Designing a minibinder for a RelE/ParE family toxin

The target is a bacterial RelE/ParE family toxin from a type II toxin-antitoxin system. The site spans a helical surface and a neighboring strand near the start of the chain.

Target sequence, which may be a single domain: MENVDIIALPQFTKEILQLSKKYASLEKDFENLLSELKNNPFSGNSLGHNCYKVRMKISAKQSGKSGEARVITCVKIIERRIFLVSIYDKAERETITKKEIESILKLSGTYNETKN

Starting minibinder, 93 residues: MKKYRLKKEVPYDNKEEFEGEITKVIKDFIASEGLTEEEAKEELEKVKKRVREILGEKAGEVIEIDVKIRIILIILFSQYPRLVGEFFEEVEE

Structure prediction before any mutation:
Amino acid sequence: MENVDIIALPQFTKEILQLSKKYASLEKDFENLLSELKNNPFSGNSLGHNCYKVRMKISAKQSGKSGEARVITCVKIIERRIFLVSIYDKAERETITKKEIESILKLSGTYNETKN
Amino acid sequence: MKKYRLKKEVPYDNKEEFEGEITKVIKDFIASEGLTEEEAKEELEKVKKRVREILGEKAGEVIEIDVKIRIILIILFSQYPRLVGEFFEEVEE
Repeated sequence: MENVDIIALPQFTKEILQLSKKYASLEKDFENLLSELKNNPFSGNSLGHNCYKVRMKISAKQSGKSGEARVITCVKIIERRIFLVSIYDKAERETITKKEIESILKLSGTYNETKN
Repeated sequence: MKKYRLKKEVPYDNKEEFEGEITKVIKDFIASEGLTEEEAKEELEKVKKRVREILGEKAGEVIEIDVKIRIILIILFSQYPRLVGEFFEEVEE
């Protein structure tokens, strides 16, 4: 049972808008991603500190791994919130650093002090 | 611009509370645009008006929704169990 809020951070919002202008299918692909996250908030590969890297198919692209985007999420379990931190086209960027993720979280005011 | 048909009216459970959520989502979206404070205020009211118009449309009507507003609606409806795909269908020109 998942009663989670999905919150798009400003960086993600900028990036999803750019991708939506590039790929006609992206809005539908994004809807599918949100449904996936509602059903499984911890979807994807853990990056530590409750952050995850989730694969999102870009249906308008050809098949294969380059036909996907990567979505960075941060899950605040107690608050029942999933933050959409960043999204990037895998063909244009291989990965995102932990420092970049932390910077995005701090700018949005959603940075969670981890136990380190 | 893409055209959409509203399959059914978008329900409001608490109109004032829902308006607050609309405003928050729109403010977050506009913050990413790098506008001046004056430009951001004008854009906020313009986008809020458009979202209210869309949410107030009657079922069966065809409306044009630009990509920015469509993304905002998808995010907004993610906070409510009624998904955007449940309420809108894309139509061809």

The target's helices contribute P10, T13, K14, I16, L17, E27, F30, E31, L34 and K38, among others, and its strand contributes D5 through A8. All structures and outcomes here come from computed complexes and their interface scores, with nothing measured. Mutations are always in the binder. Each design is made from and compared with the reference, the best design so far, which at first is the starting minibinder.

Problem: Binder S32 sits in a loop against target P10. What does S32G do?

Solution: The design is level with the reference by the score and is not adopted. Glycine only grazes target P10 and K14, and binder K2 loses a hydrogen bond to the backbone of target A24. The serine side chain apparently contributes little.

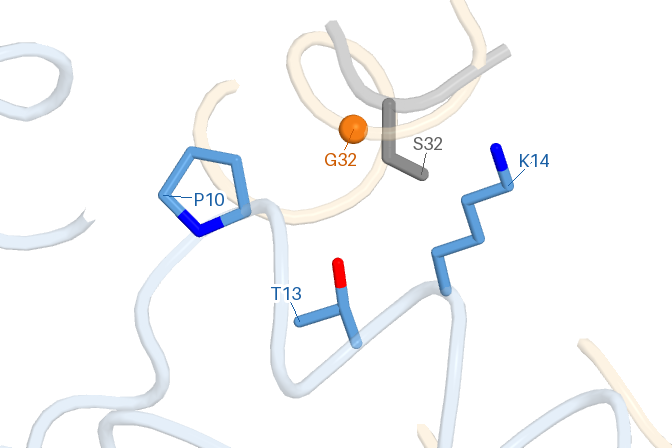
S32G near target P10, T13 and K14, with the old side chain gray, the new residue orange and target residues blue. These views use one predicted model apiece and draw its polar contacts as dashes; the discussion ignores those that don't recur across predictions.

Problem: Binder I74, in the third helix, rests on target E27, F30 and E31. How does I74E fare?

Solution: This design is expected to be a far weaker binder, and no reliable complex emerges. Glutamate probably suits neither the aromatic ring nor the acidic side chains flanking it.

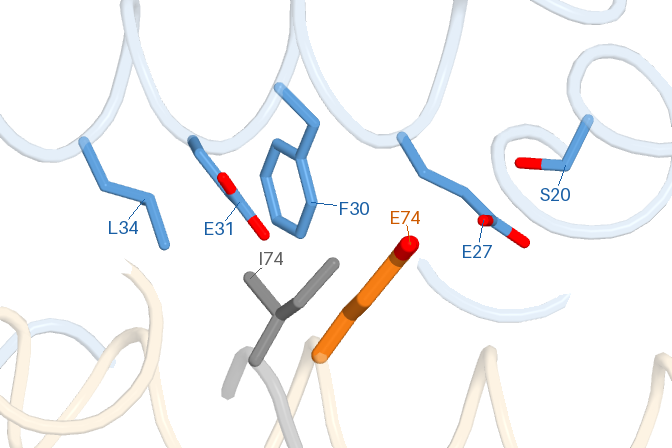
I74E, overlaid on the reference pose, near target E27, F30, E31 and L34.

Problem: Binder K2, in the first strand, forms a salt bridge with target E27 and a hydrogen bond to the backbone of target A24. What follows from K2W?

Solution: By the score, it is far inferior. The binder cannot be placed with confidence, perhaps because a bulky, neutral ring cannot replace lysine's charge pairing.

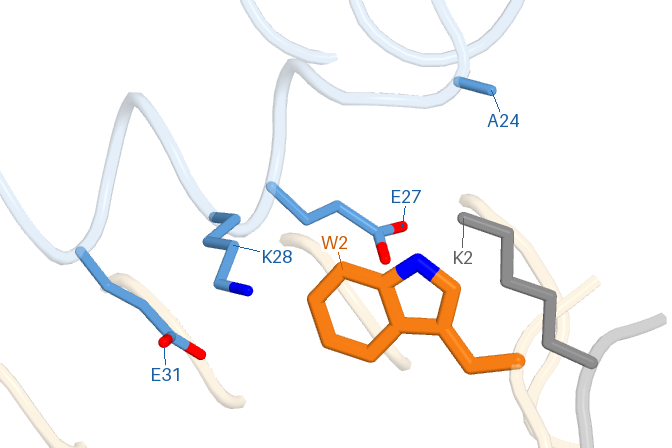
K2W, overlaid on the reference pose, near target A24, E27, K28 and E31.

Problem: Binder I75, in the third helix, contacts target A8 and F30. What happens with I75V?

Solution: A weaker binder is expected, and its position on the target is uncertain. Valine keeps the branching but is a carbon shorter, so it may underfill this nonpolar patch.

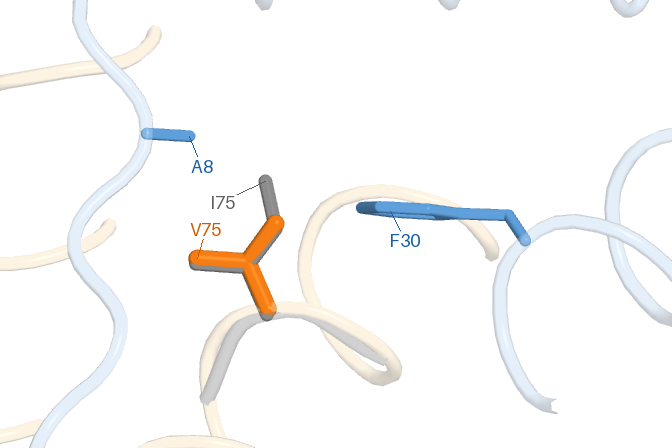
I75V beside target A8 and F30.

Problem: Binder V62, in the second strand, has no lasting target contact, while Q79, in the third helix, hydrogen-bonds to the backbone of target I6. What does V62E+Q79R change?

Solution: Predicted binding is about the same, so the reference stays. Binder E62 finds no steady partner, and R79 only brushes target D5, I6 and K38. The glutamine's hydrogen bond seems dispensable, though the mutations could offset each other.

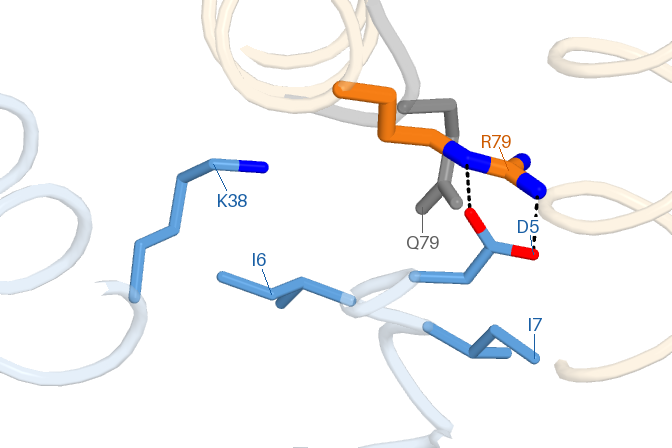
Q79R near target D5, I6, I7 and K38.

Problem: Binder S78, in the third helix, makes a backbone hydrogen bond to target K38, and binder loop residue R82 has no steady target contact. How does S78A+R82E compare?

Solution: It is far superior by the score and becomes the reference. Binder A78 keeps that bond, nestles against target I6 and forms a backbone-to-backbone hydrogen bond with it, while binder E82 has no steady partner. Binder P81 now meets target N3, and binder K2 switches its hydrogen bond from target A24 to S25. A small nonpolar residue may let the helix approach the target strand, but neither mutation can be credited alone.

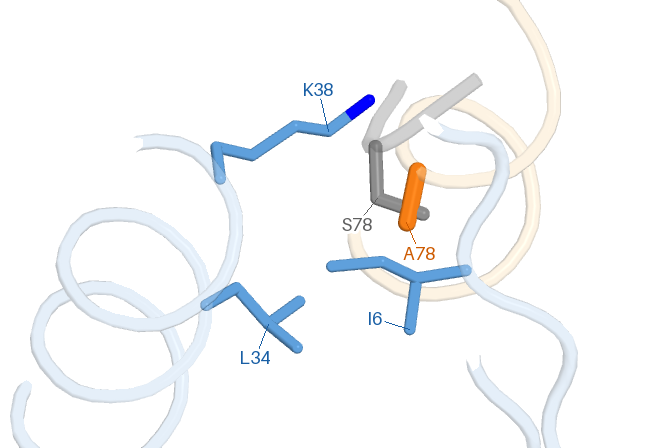
S78A among target I6, L34 and K38.

Problem: Binder I74 now touches target L34 as well as E27, F30 and E31. What does I74E do in this setting?

Solution: Once again, a much weaker binder is expected, with no dependable pose. The gains nearby apparently cannot compensate for a negative charge here.

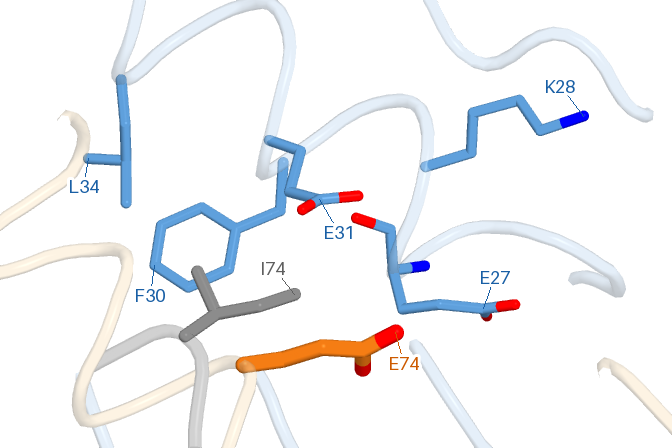
I74E, overlaid on the reference pose, near target E27, F30, E31 and L34.

Problem: Binder E90, in the third strand, lies near the like-charged target E27 and forms a salt bridge with target K28. What comes of reversing its charge with E90R?

Solution: The result is far inferior by the score. Arginine makes no stable target contact, and the binder shifts. Its K2 loses target S25 and E27, its R70 swaps target E31 for E27, and its F29 and I71 pick up target K14 and L17, respectively. The original salt bridge may help hold the binder's orientation.

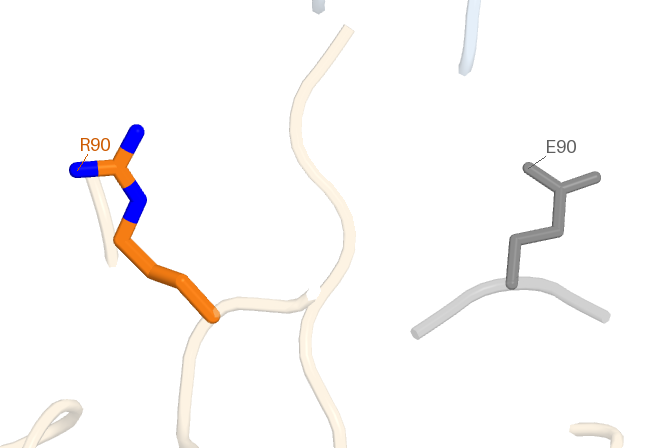
E90R, with the old binder overlaid on the new pose and no target residue close enough to draw.

Problem: Binder D28, in the first helix, touches target P10 and T13, and binder A78 engages target I6 and K38. What about D28E+A78I?

Solution: The pair is expected to give a far weaker binder, and the modelled complex is unreliable. Branched isoleucine may crowd the approach to the target strand, although D28E could also be responsible.

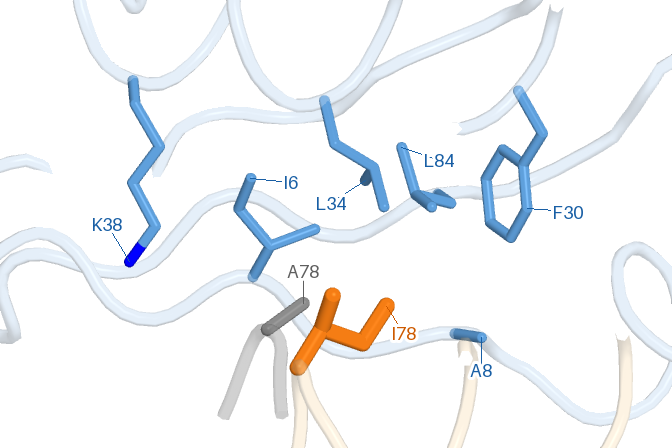
A78I near target I6, A8, F30, L34 and K38.

Problem: Binder I71, in the third helix, lies against target I16, E27 and F30, and binder D28 against target P10 and T13. How does D28E+I71Q turn out?

Solution: The score marks it far inferior, and no convincing pose is found. A polar amide probably fits poorly against target I16 and F30, but again the effect of D28E cannot be separated.

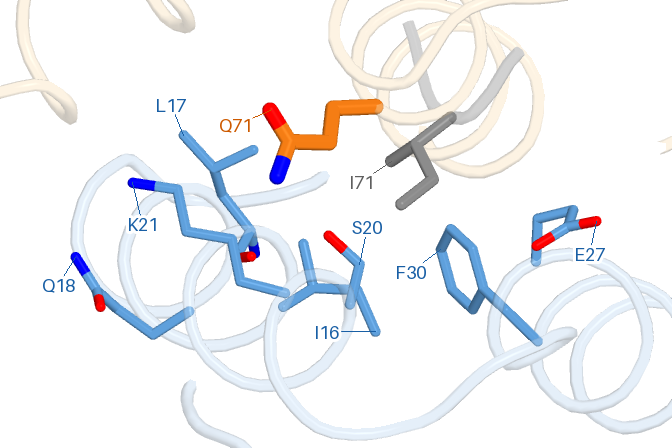
I71Q, overlaid on the reference pose, near target I16, L17, E27 and F30.

Problem: Binder K2 bonds with target S25 and E27, while binder I74 covers target E27, F30, E31 and L34. What is the effect of K2T+I74M?

Solution: Binding is predicted to be much weaker, with the binder's placement in doubt. Threonine cannot make the salt bridge, and methionine lacks isoleucine's compact shape. Either or both could explain the loss.

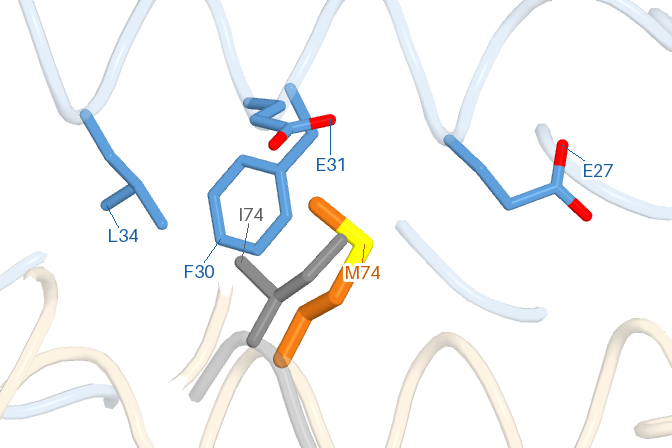
I74M beside target E27, F30, E31 and L34.

Problem: What if I74Y replaces the isoleucine lying on target E27, F30, E31 and L34 with an aromatic residue?

Solution: This design is far inferior by the score and yields no trustworthy complex. Tyrosine may be too large for the space. Taken with the glutamate results, this suggests that both shape and nonpolar character matter here.

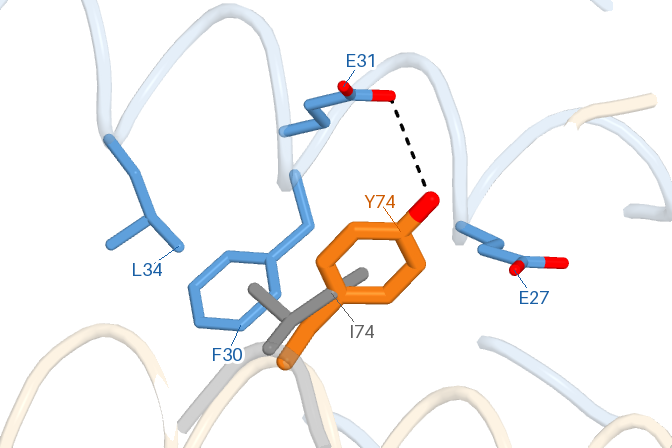
I74Y beside target E27, F30, E31 and L34.

Problem: Binder F29, in the first helix, leans on target T13 and L17. What happens when F29A removes its ring?

Solution: The design is expected to be a stronger binder and becomes the reference. Alanine hardly reaches those residues, but binder I71 now contacts target L17, and binder I75 contacts target T13. Removing the ring plausibly lets the third helix settle onto this surface.

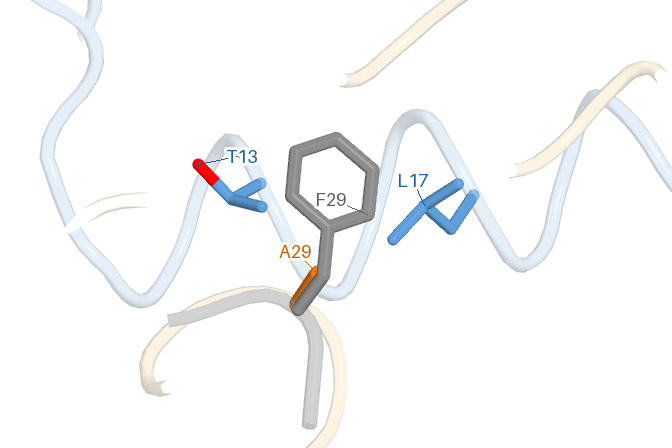
F29A beside target T13 and L17.

Problem: Binder I75 now sits against target A8, T13 and F30. How does I75M perform?

Solution: It is inferior by the score. Methionine touches the same residues, while binder K2 loses its hydrogen bond to target S25. The local contacts do not explain the drop, though the valine and methionine results together suggest a preference for isoleucine's shape.

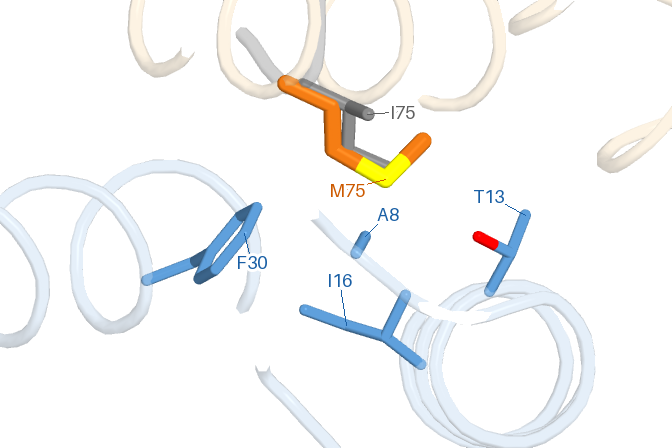
I75M among target A8, T13, I16 and F30.

Problem: Binder loop residue S32 now rests against target K14. What does S32D bring?

Solution: Expected binding is essentially unchanged, and the mutation is not kept. Aspartate adds a salt bridge with target K14 and a hydrogen bond to target Q18, while binder I71 loses contact with target E27. Competition from water may leave the new polar bonds worth little.

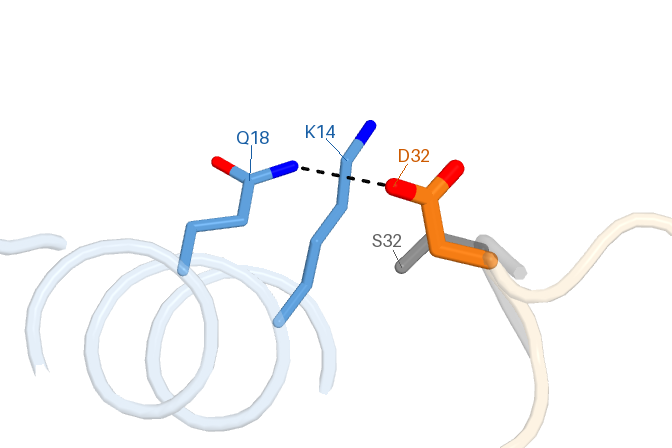
S32D near target K14 and Q18.

Problem: Binder R70, in the third helix, lies along target E27 and forms a salt bridge with target E31. What results from R70L?

Solution: This is expected to be a weaker binder. Leucine still touches target E27 but cannot form the bridge. Binder Q79 gains a hydrogen bond to the backbone of target A8, yet binder A78 loses its hold on target I6, and binder V67 leaves target E27. Leucine may disturb how the helix sits.

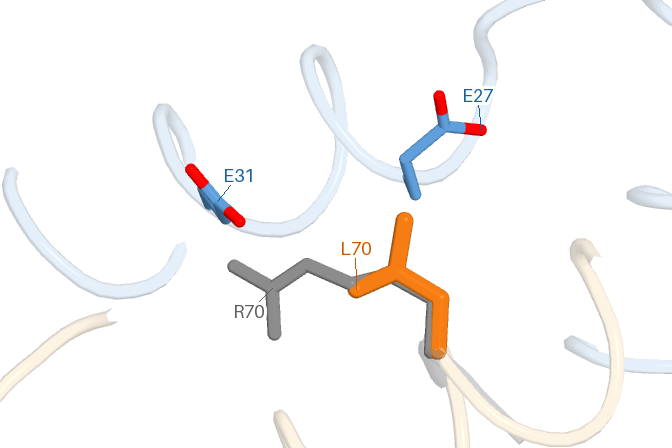
R70L beside target E27 and E31.

Problem: Binder A78 touches target I6 and shares a backbone hydrogen bond with it. How does A78W compare?

Solution: By the score it is far inferior. Tryptophan reaches target I6, L34 and K38, but the backbone bond disappears. Binder Y4, R70 and Q79 gain polar contacts, whereas binder K2 loses target S25 and E27, and binder K68 loses target L17. The large ring probably props the backbones apart.

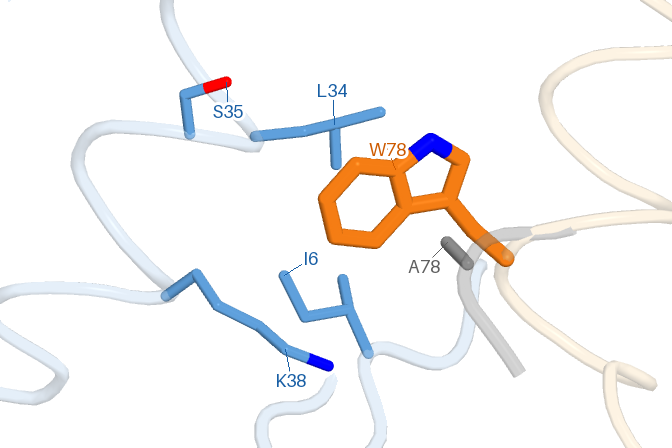
A78W among target I6, L34, S35 and K38.

Problem: In the reference, binder R70 still contacts target E27 and pairs with target E31. What does R70M do?

Solution: The design is superior by the score and becomes the reference. Methionine keeps the contact with target E27, binder Y80 gains a backbone hydrogen bond to target K38, and binder L83 meets target L34 and S35. Leucine also removes the charge, so the likelier advantage is a flexible, unbranched chain that lets the helix and following loop settle.

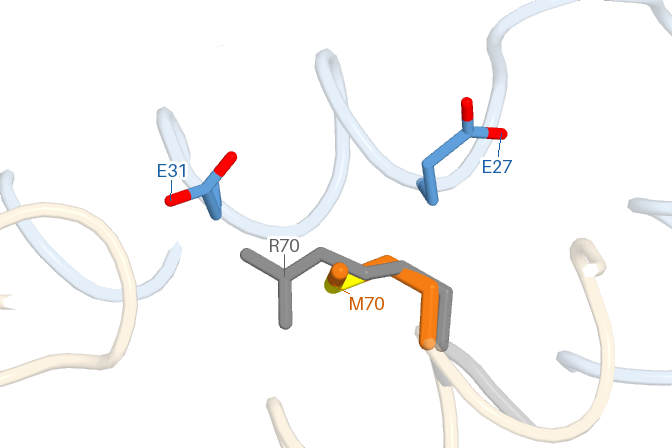
R70M beside target E27 and E31.

The best design overall carries F29A+R70M+S78A+R82E. It is expected to be a far stronger binder than the starting design, and its interface is predicted with confidence.

Final sequence: MKKYRLKKEVPYDNKEEFEGEITKVIKDAIASEGLTEEEAKEELEKVKKRVREILGEKAGEVIEIDVKIMIILIILFAQYPELVGEFFEEVEE

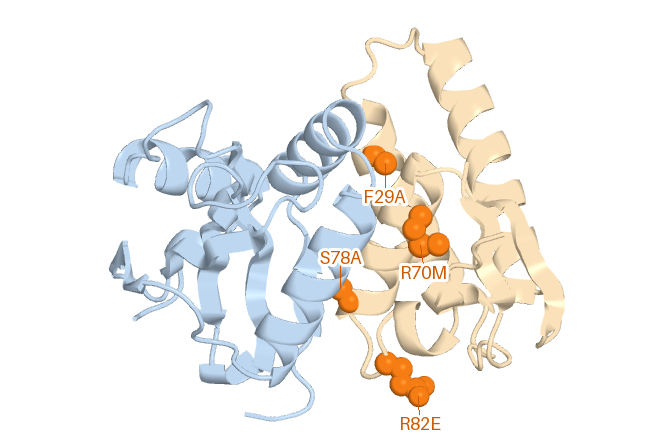
The final complex, with the target pale blue, the binder pale orange and the side chains that differ from the start as orange spheres.

The predictions favor a binder helix that lays nonpolar side chains across target A8, T13, I16, L17 and F30. Binder I71, I74 and I75 carry this patch, with the clearest evidence for isoleucine at 74 and 75. They also favor alanine at binder 78, where the backbone meets target I6, a small residue at binder 29, and methionine over arginine or leucine at binder 70. At the rim, they favor keeping binder K2, which pairs with target E27, and binder E90, which can pair with target K28.

The predictions argue against an acidic or large aromatic residue at binder 74, valine or methionine at 75, bulk at 78, tryptophan at 2 and charge reversal at 90. Extra polar bonds from binder 32 bring no clear computed gain, so a close fit of the central helix appears to matter more than added contacts at that edge.